# Fitting a nanobody to a TetR family regulator

The target, a TetR family transcriptional regulator from Bacteroidota: MLSNVTFKVSQSACLKDPTESELGKRILSESINLLDEIGLEQFTFKKLALAMGSTEASVYRYFENKHKLLVYLVNWYWCWLQNRILITTYNHSSAFFKLETAIDLLASPIKQDDNFEFIDEKKLYNIIISEGAKVYLVKDVDAENNEGAFLAYKGLCSLISKLILNINPKYKHSHSLASTIIETCHNQIFFSEHLPRLTDVSEDDHESLKEFVLHLTASTIQ

The starting binder, a nanobody: QVQLVETGGGLVQAGGSLRLSCAASGNISGMVYMGWYRQAPGKQRELVAAIFRSGRTDYADSVQGRFTISRDNAKNAVYLQMNSLTPEDTAVYFCNAFGTSSGRSSGSGRYWGQGTQVTVSS

Predicted starting complex, target first:
């Protein structure tokens, strides 16, 4: 059945595919736990190895550094979103329904996916909210882009941009609006939790976030 | 608060036509879009047609060319003209609106009608 659809994260962020071994899967699961607990700034491969009962050398076989690990995790999220949008909407012809679905998925916590049981989707979503932008806000972004580190993000942006253009083919800012939608969904949740004077979204109120983003999007592209 | 009431449903022979009307209790000019969804027994609710405030429309493939949605802000109404009906069009049809209403409501929201039955006999 089509319910077993899976995807592979781009290998640009890892030295060895962590999904193909038990050690690699443990590195991913324990990295998510530790990143959620202490944040990226305090995260080190030394602390990860200690938490796993393993060695730093074992971690370095899969990831060159913690930035590459974060890029891998965020790429998983972008791939997952693209696949969920496509799966949920493939039997529908309405561009507006597809765009509403995309916004709903972006504004909601990641749902458990049986094909990736070693990923704690709730904790990963928290990491995306707090640390996700750090994958591209770095001095080496151009080199990483040349290596293909952002192909998944570009794919997600292009998917949403096409949905916008299917509604209004003359809209001139489809990529800018698409990336704004993606980033605004995450920023508004972050603001609701940490900088509440910057948002009308209440903490844990994903429905009000969805409503705001859909209103912004639909009003702009009409 | 906006309330939506559908009329025009009923029983029709295959190949026939119906026109659904959706009357709004409030000013619909602030609605970014309005539309029609339908739900057949045992199936999920699906979009049939939507119309934006600008007049742009969006249709499900299954109704493209047969159904026409229109919007009359002066009459606070949205309409769905359904031609060349087939038994597969049998469903409860719901009017839907999204956006800001005029009057006392300041927020955006989604509003649904109670639905009207359309039955197409073979």
């Amino acid at each position: 059945m089509l319910s077993n659809v899976t995807f592979k994260v781009s290998q640009s962020a890892c030295l060895k595919d962590p999904t193909e071994s038990e050690l690699g899967k443990r590195i991913l699961s324990e990295s998510i736990n530790l990143l959620d607990e202490i944040g990226l700034e305090q995260f080190t491969f030394k602390k990860l190895a200690l938490a796993m009962g393993s060695t730093e050398a074992s971690v370095y076989r899969y990831f060159e550094n913690k930035h590459k690990l974060l890029v891998y995790l965020v790429n998983w999220y972008w791939c997952w979103l693209q696949n969920r949008i496509l799966i949920t909407t493939y039997n529908h012809s309405s561009a507006f329904f597809k765009l509403e679905t995309a916004i709903d998925l972006l504004a909601s916590p990641i749902k458990q996916d049986d094909n990736f049981e070693f990923i704690d989707e709730k904790k990963l979503y928290n990491i995306i909210i707090s640390e996700g932008a750090k994958v591209y806000l770095v001095k080496d972004v151009d080199a990483e882009n040349n290596e293909g580190a952002f192909l998944a993000y570009k794919g997600l942006c292009s998917l949403i941009s096409k949905l916008i253009l299917n509604i209004n083919p003359k809209y001139k800012h489809s990529h800018s609006l698409a990336s704004t939608i993606i980033e605004t969904c995450h920023n508004q949740i972050f603001f609701s939790e940490h900088l509440p004077r910057l948002t009308d979204v209440s903490e844990d109120d994903h429905e009000s976030l969805k409503e705001f983003v859909l209103h912004l999007t639909a009003s702009t592209i009409q | 608060q906006v309330q939506l009431v559908e009329t025009g449903g009923g029983l029709v022979q295959a190949g026939g036509s119906l026109r659904l009307s959706c009357a709004a209790s409030g000013n619909i000019s602030g609605m970014v879009y309005m539309g029609w969804y339908r739900q057949a027994p045992g199936k999920q609710r699906e979009l049939v047609a939507a119309i934006f405030r600008s007049g742009r429309t969006d249709y499900a493939d299954s109704v493209q060319g047969r159904f026409t949605i229109s919007r009359d802000n002066a009459k606070n109404a949205v309409y769905l003209q359904m031609n060349s009906l087939t038994p597969e069009d049998t469903a409860v049809y719901f009017c839907n609106a999204f956006g800001t209403s005029s009057g006392r409501s300041s927020g955006s929201g989604r509003y649904w009608g109670q639905g009207t039955q359309v039955t197409v006999s073979s």

Numbering runs sequentially along each chain and follows no antibody scheme. The target site is mostly helical. One side offers Ser94, Phe96 and Glu100, the other runs from Glu211 to Gln222, and Ile167 and Asn168 lie nearby. All three binder CDR loops and some framework residues meet this surface.

All structures and binding effects here are computed, and none is measured. Each mutant is made from the incumbent, the best binder so far, and is compared with it.

## The helical face and its polar borders

Binder Arg56 hydrogen-bonds to target Asn168, and binder Phe98 rests on target Glu211, Leu214 and His215. Are R56L and F98L together positive, negative or neutral for affinity?

Positive, the prediction says, and this mutant becomes the incumbent. Leu56 lies against target Asn168 and Gln222, while Leu98 keeps target Leu214 and His215. Binder Val32 gains a backbone hydrogen bond to target Gln222, and binder Leu47 reaches target Phe96 and Phe97. The smaller side chains may let the surfaces settle together, though neither mutation can be credited alone.

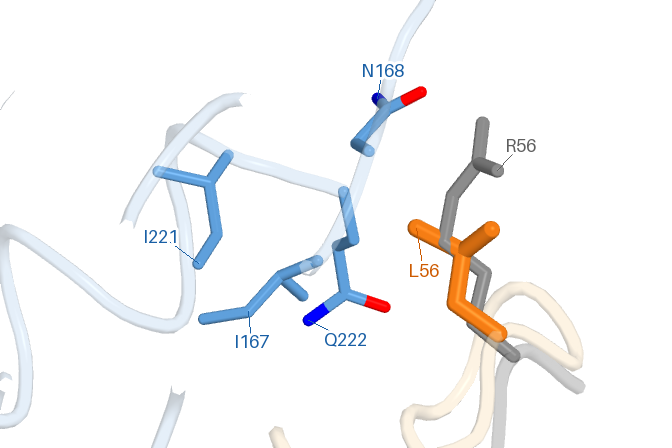
R56L beside target Ile167, Asn168, Ile221 and Gln222, with the old side chain gray, the new one orange and target residues blue. In every panel, a dashed line is a polar contact in that particular model; the discussion ignores those that don't recur across predictions.

Binder Ala50 has no steady partner, while binder Arg110 forms a salt bridge with target Glu100 and touches target Leu214. Do A50W and R110Y leave binding unchanged?

No, predicted binding goes down. Trp50 reaches target Ser94, Phe96 and Ile167, and Tyr110 hydrogen-bonds to target Glu100. However, the salt bridge is gone, binder Tyr37 loses its bond to that glutamate, and binder Leu47 leaves both target phenylalanines. The new contacts seem not to repay these losses.

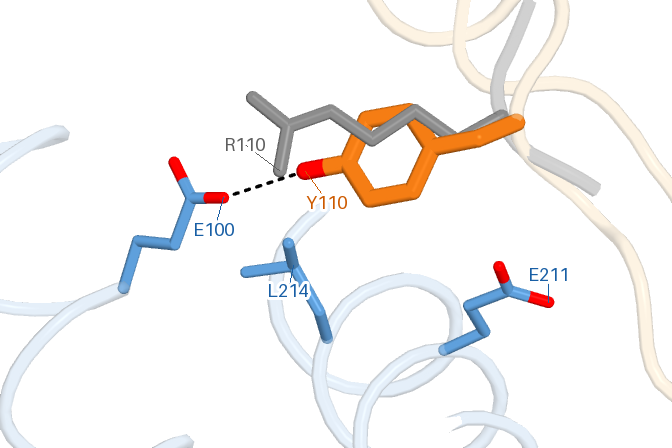
R110Y with target Glu100, Glu211 and Leu214.

## Around target Phe96 and His215

Binder Val32 meets target His215, Ala218, Ser219 and Gln222, and binder Tyr33 leans on target Phe96. Do V32H and Y33I undermine what the incumbent does well?

Yes, severely, according to the model. His32 hydrogen-bonds to target His215, and Ile33 touches target Phe96 and Ala218. Yet position 32 loses its backbone bond to target Gln222, and binder Leu47 and Leu98 lose packing, which suggests that the binder sits less snugly.

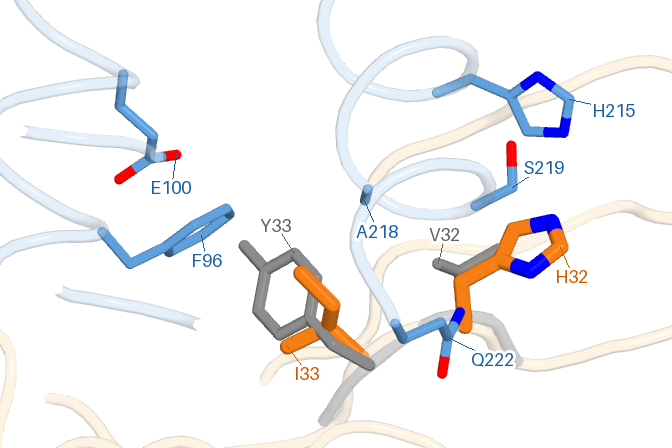
V32H and Y33I among target Phe96, His215, Ala218, Ser219 and Gln222.

Binder Phe52 nestles among target Phe96, Ile167, Ala218, Ile221 and Gln222, while binder Thr100 only grazes target His215. Do F52L and T100P strengthen binding?

No, binding is predicted to weaken. Pro100 still grazes the histidine, but Leu52 retains only target Gln222. Leucine probably cannot fill this largely nonpolar patch, although proline could also constrain CDR3 unhelpfully.

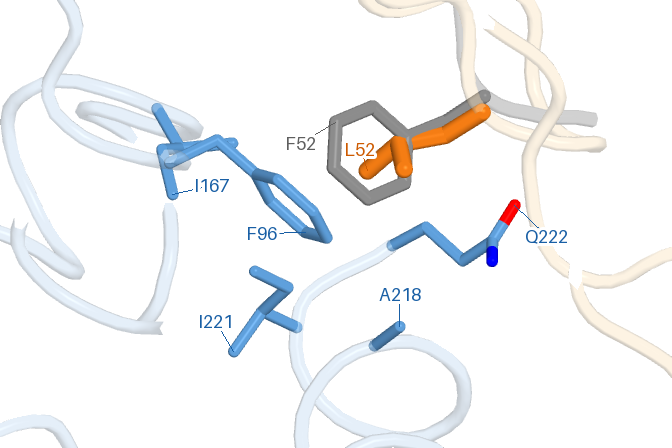
F52L with target Phe96, Ile167, Ala218, Ile221 and Gln222.

Binder Gly99 makes only faint contact with target His215. Does G99N make the binder stick better?

No, computed binding is far worse, and the mutant cannot be placed reliably on the target. The old contact does not explain this. CDR3 may need glycine's small size or backbone freedom here.

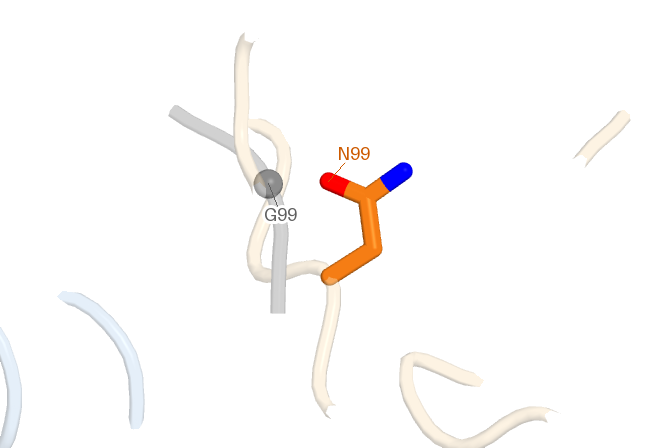
G99N, with no target residue close enough to draw.

## The CDR2 surface and its CDR3 neighbors

Binder Leu56 lies against target Asn168 and Gln222, and binder Ser108 brushes target Glu211. Are L56N and S108D positive, negative or neutral for affinity?

Strongly negative in the prediction, with no dependable binding arrangement. Asp108 might repel target Glu211, and Asn56 gives up nonpolar surface, but the two effects cannot be separated.

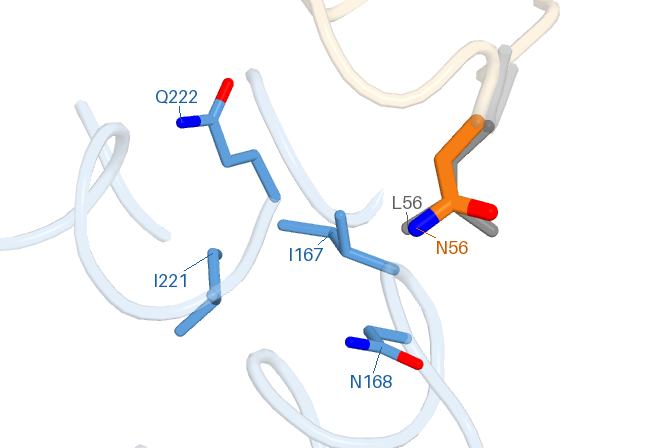
L56N near target Ile167, Asn168, Ile221 and Gln222.

Binder Ala50 makes no lasting contact with the target. Does A50E leave binding unchanged?

No, predicted binding falls sharply, and the binder's placement becomes uncertain. A longer, charged side chain may be costly to bury near target Phe96. Even a position without contacts can have strict requirements.

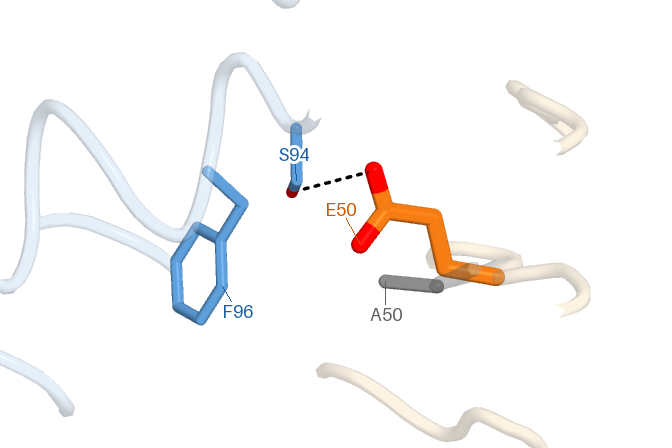
A50E beside target Ser94 and Phe96.

Binder Phe52 bridges target Phe96, Ile167, Ala218, Ile221 and Gln222. Does F52M undermine the incumbent's fit?

Yes, modelled binding is much weaker. Met52 keeps only target Phe96 and Gln222, and binder Leu47 slips off that phenylalanine. Methionine is also hydrophobic, so this single mutation suggests that the ring's broad, rigid shape matters.

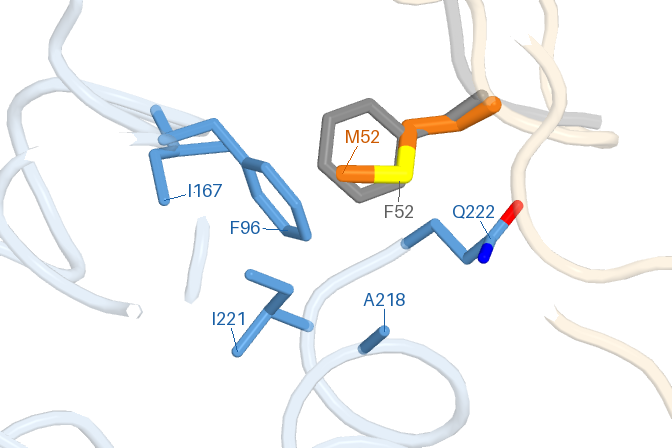
F52M among target Phe96, Ile167, Ala218, Ile221 and Gln222.

## Target Glu100 and the nonpolar patch

Binder Arg110 pairs its charge with target Glu100 and rests on target Leu214. Does R110S strengthen binding?

No, binding is expected to weaken. Ser110 just brushes target Glu211, and binder Phe52 loses target Ile221. Serine, like tyrosine earlier, cannot form the salt bridge, which probably explains part of the cost.

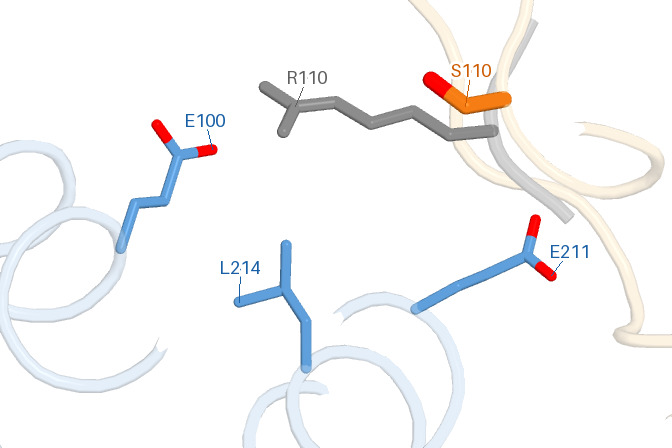
R110S with target Glu100, Glu211 and Leu214.

Binder Tyr33 touches target Phe96, while binder Ala50 has no regular partner. Do Y33H and A50F make the binder stick better?

No, predicted binding is far worse, and no trustworthy complex emerges. Crowding at position 50 would fit the tryptophan and glutamate results, though His33 may contribute.

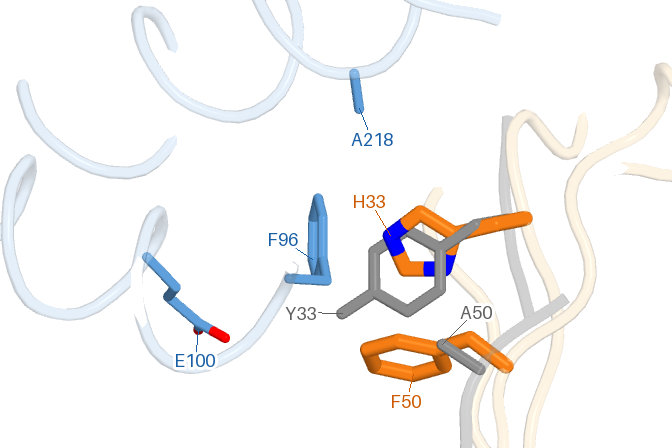
Y33H and A50F near target Phe96, Glu100 and Ala218.

Binder Phe52 covers the patch around target Phe96 and Ile167, and binder Leu98 sits on target Leu214 and His215. Are F52D and L98S positive, negative or neutral for affinity?

Heavily negative, as computed, with no reliable placement. Both mutations exchange hydrophobic side chains for small polar ones, probably removing packing in two places.

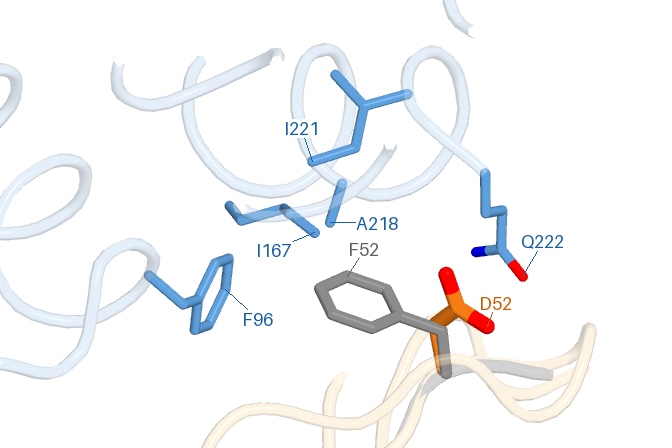
F52D laid onto the earlier design's pose, with target Phe96, Ile167, Ala218, Ile221 and Gln222.

## Along the target from Glu211 to Gln222

Binder Leu98 contacts target Leu214 and His215, and the backbone of binder Gly109 hydrogen-bonds to target Glu211. Do L98Y and G109A leave binding unchanged?

No, predicted binding drops steeply, leaving the complex too uncertain to read. Tyrosine's bulk and hydroxyl may fit poorly at position 98, but the pair does not isolate that effect.

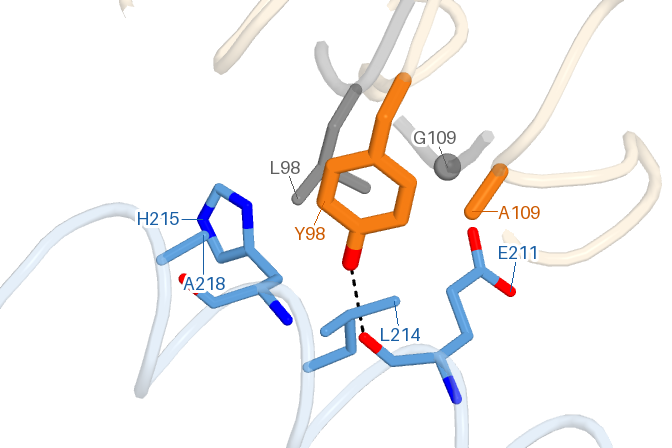
L98Y and G109A with target Glu211, Leu214, His215 and Ala218.

Binder Val32 lies on target His215, Ala218 and Ser219, and both it and binder Ser54 make backbone hydrogen bonds to target Gln222. Do V32I and S54G undermine this arrangement?

Yes, the model predicts a large loss and finds no convincing fit. Isoleucine may crowd the target helix, or glycine may loosen CDR2.

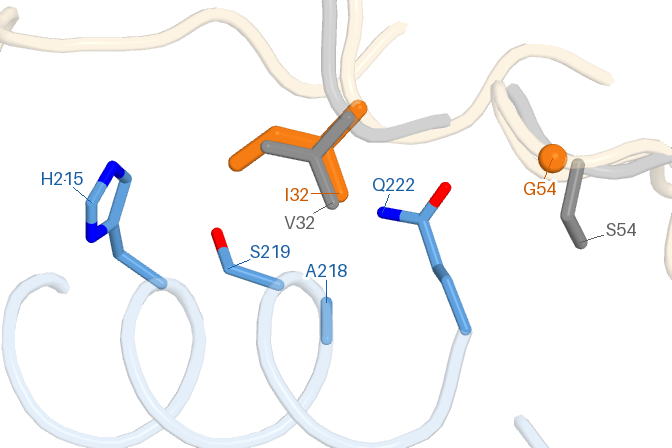
V32I and S54G beside target His215, Ala218, Ser219 and Gln222.

Binder Gly109 holds target Glu211 through a backbone hydrogen bond. Does G109V strengthen binding?

Yes, predicted binding strengthens, and G109V joins R56L and F98L in the incumbent. Val109 loses the hydrogen bond and only skims target Glu211, while binder Tyr33 gains contact with target Ala218. The local contacts do not explain the gain, though valine might restrict CDR3 to a useful shape.

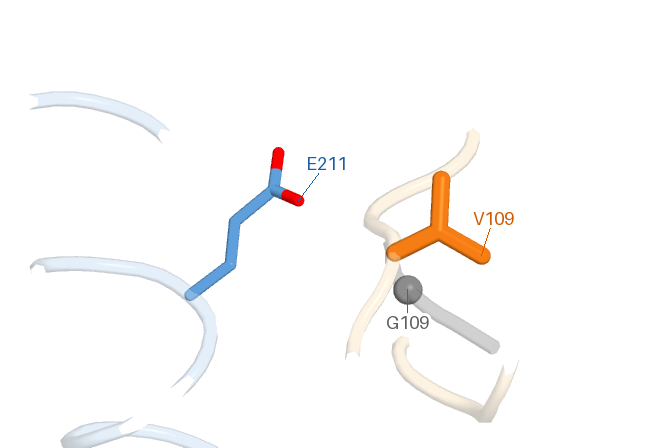
G109V next to target Glu211.

Binder Arg53 hydrogen-bonds through its backbone to target Gln222. Does R53N make the binder stick better?

No, computed binding is much worse, even though Asn53 keeps the same bond. The contacts offer no explanation. Arginine may matter through loop shape or longer-range electrostatics.

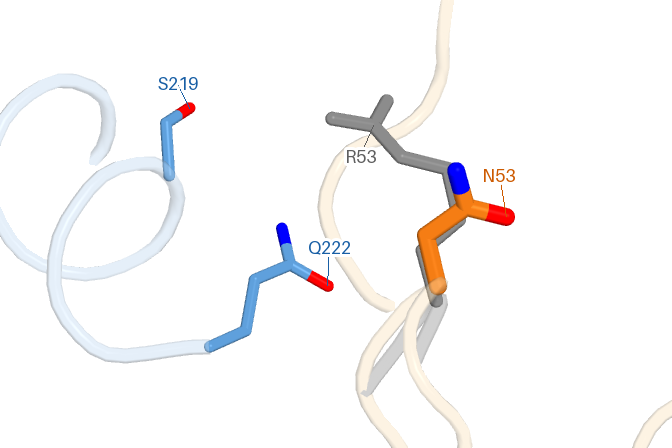
R53N near target Ser219 and Gln222.

Binder Tyr33 now touches target Phe96 and Ala218, and binder Ser108 touches target Glu211 and His215. Are Y33A and S108A positive, negative or neutral for affinity?

Positive, by prediction, and both are kept. Ala33 has no steady target contact, Ala108 retains target His215, and binder Asp58 adds packing against target Ala95. Trimming side chains may help neighboring residues settle. The tyrosine ring appears dispensable here, but either mutation could be responsible for the gain.

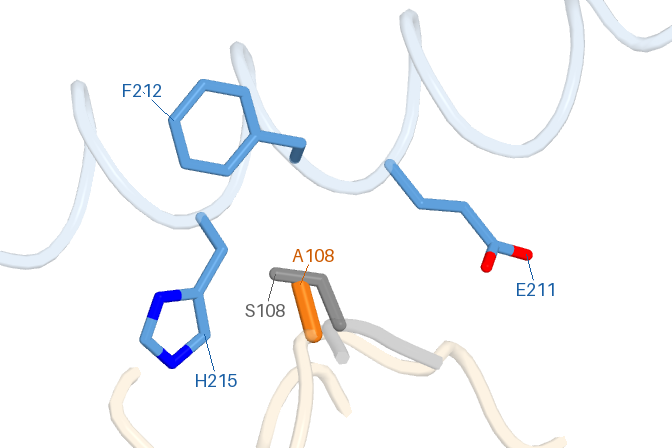
S108A with target Glu211, Phe212 and His215.

## The whole interface

The best design carries Y33A, R56L, F98L, S108A and G109V. It is predicted to bind far better than the start, with a confidently modelled interface.

Its sequence: QVQLVETGGGLVQAGGSLRLSCAASGNISGMVAMGWYRQAPGKQRELVAAIFRSGLTDYADSVQGRFTISRDNAKNAVYLQMNSLTPEDTAVYFCNALGTSSGRSSGAVRYWGQGTQVTVSS

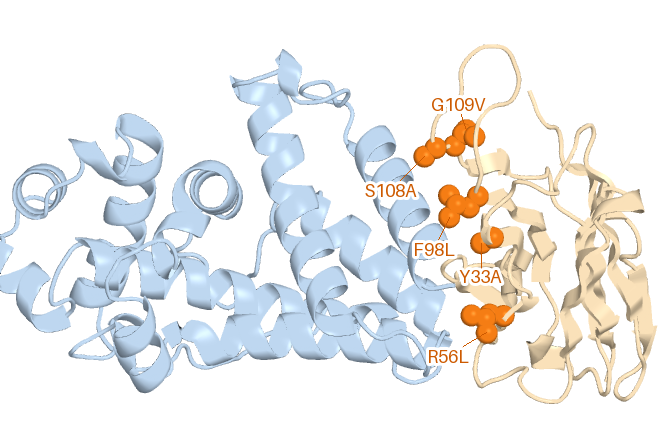
The final complex, with the target pale blue, the binder pale orange and the side chains that differ from the start as orange spheres.

The predictions favor a nonpolar center with closely fitted side chains. Binder position 52 prefers phenylalanine's ring against target Phe96, Ile167, Ala218 and Ile221. Binder leucines at 47, 56 and 98 and valine at 32 supply the surrounding packing.

At the polar borders, they favor a positive side chain, binder Arg110, opposite target Glu100. Binder Val32, Arg53 and Ser54 hold target Gln222 through backbone bonds. Binder Tyr37 bonds to target Glu100, and binder Asp58 to target Ser94 through Phe96, although neither is tested by mutation.

Elsewhere in the binder, the predictions favor alanine at 50, glycine at 99, valine at 109, and alanines at 33 and 108 as a pair. They argue against bulk or negative charge at 50, losing the ring at 52, breaking the salt bridge, and assuming that a lightly contacting residue such as Arg53 or Gly99 is free to change.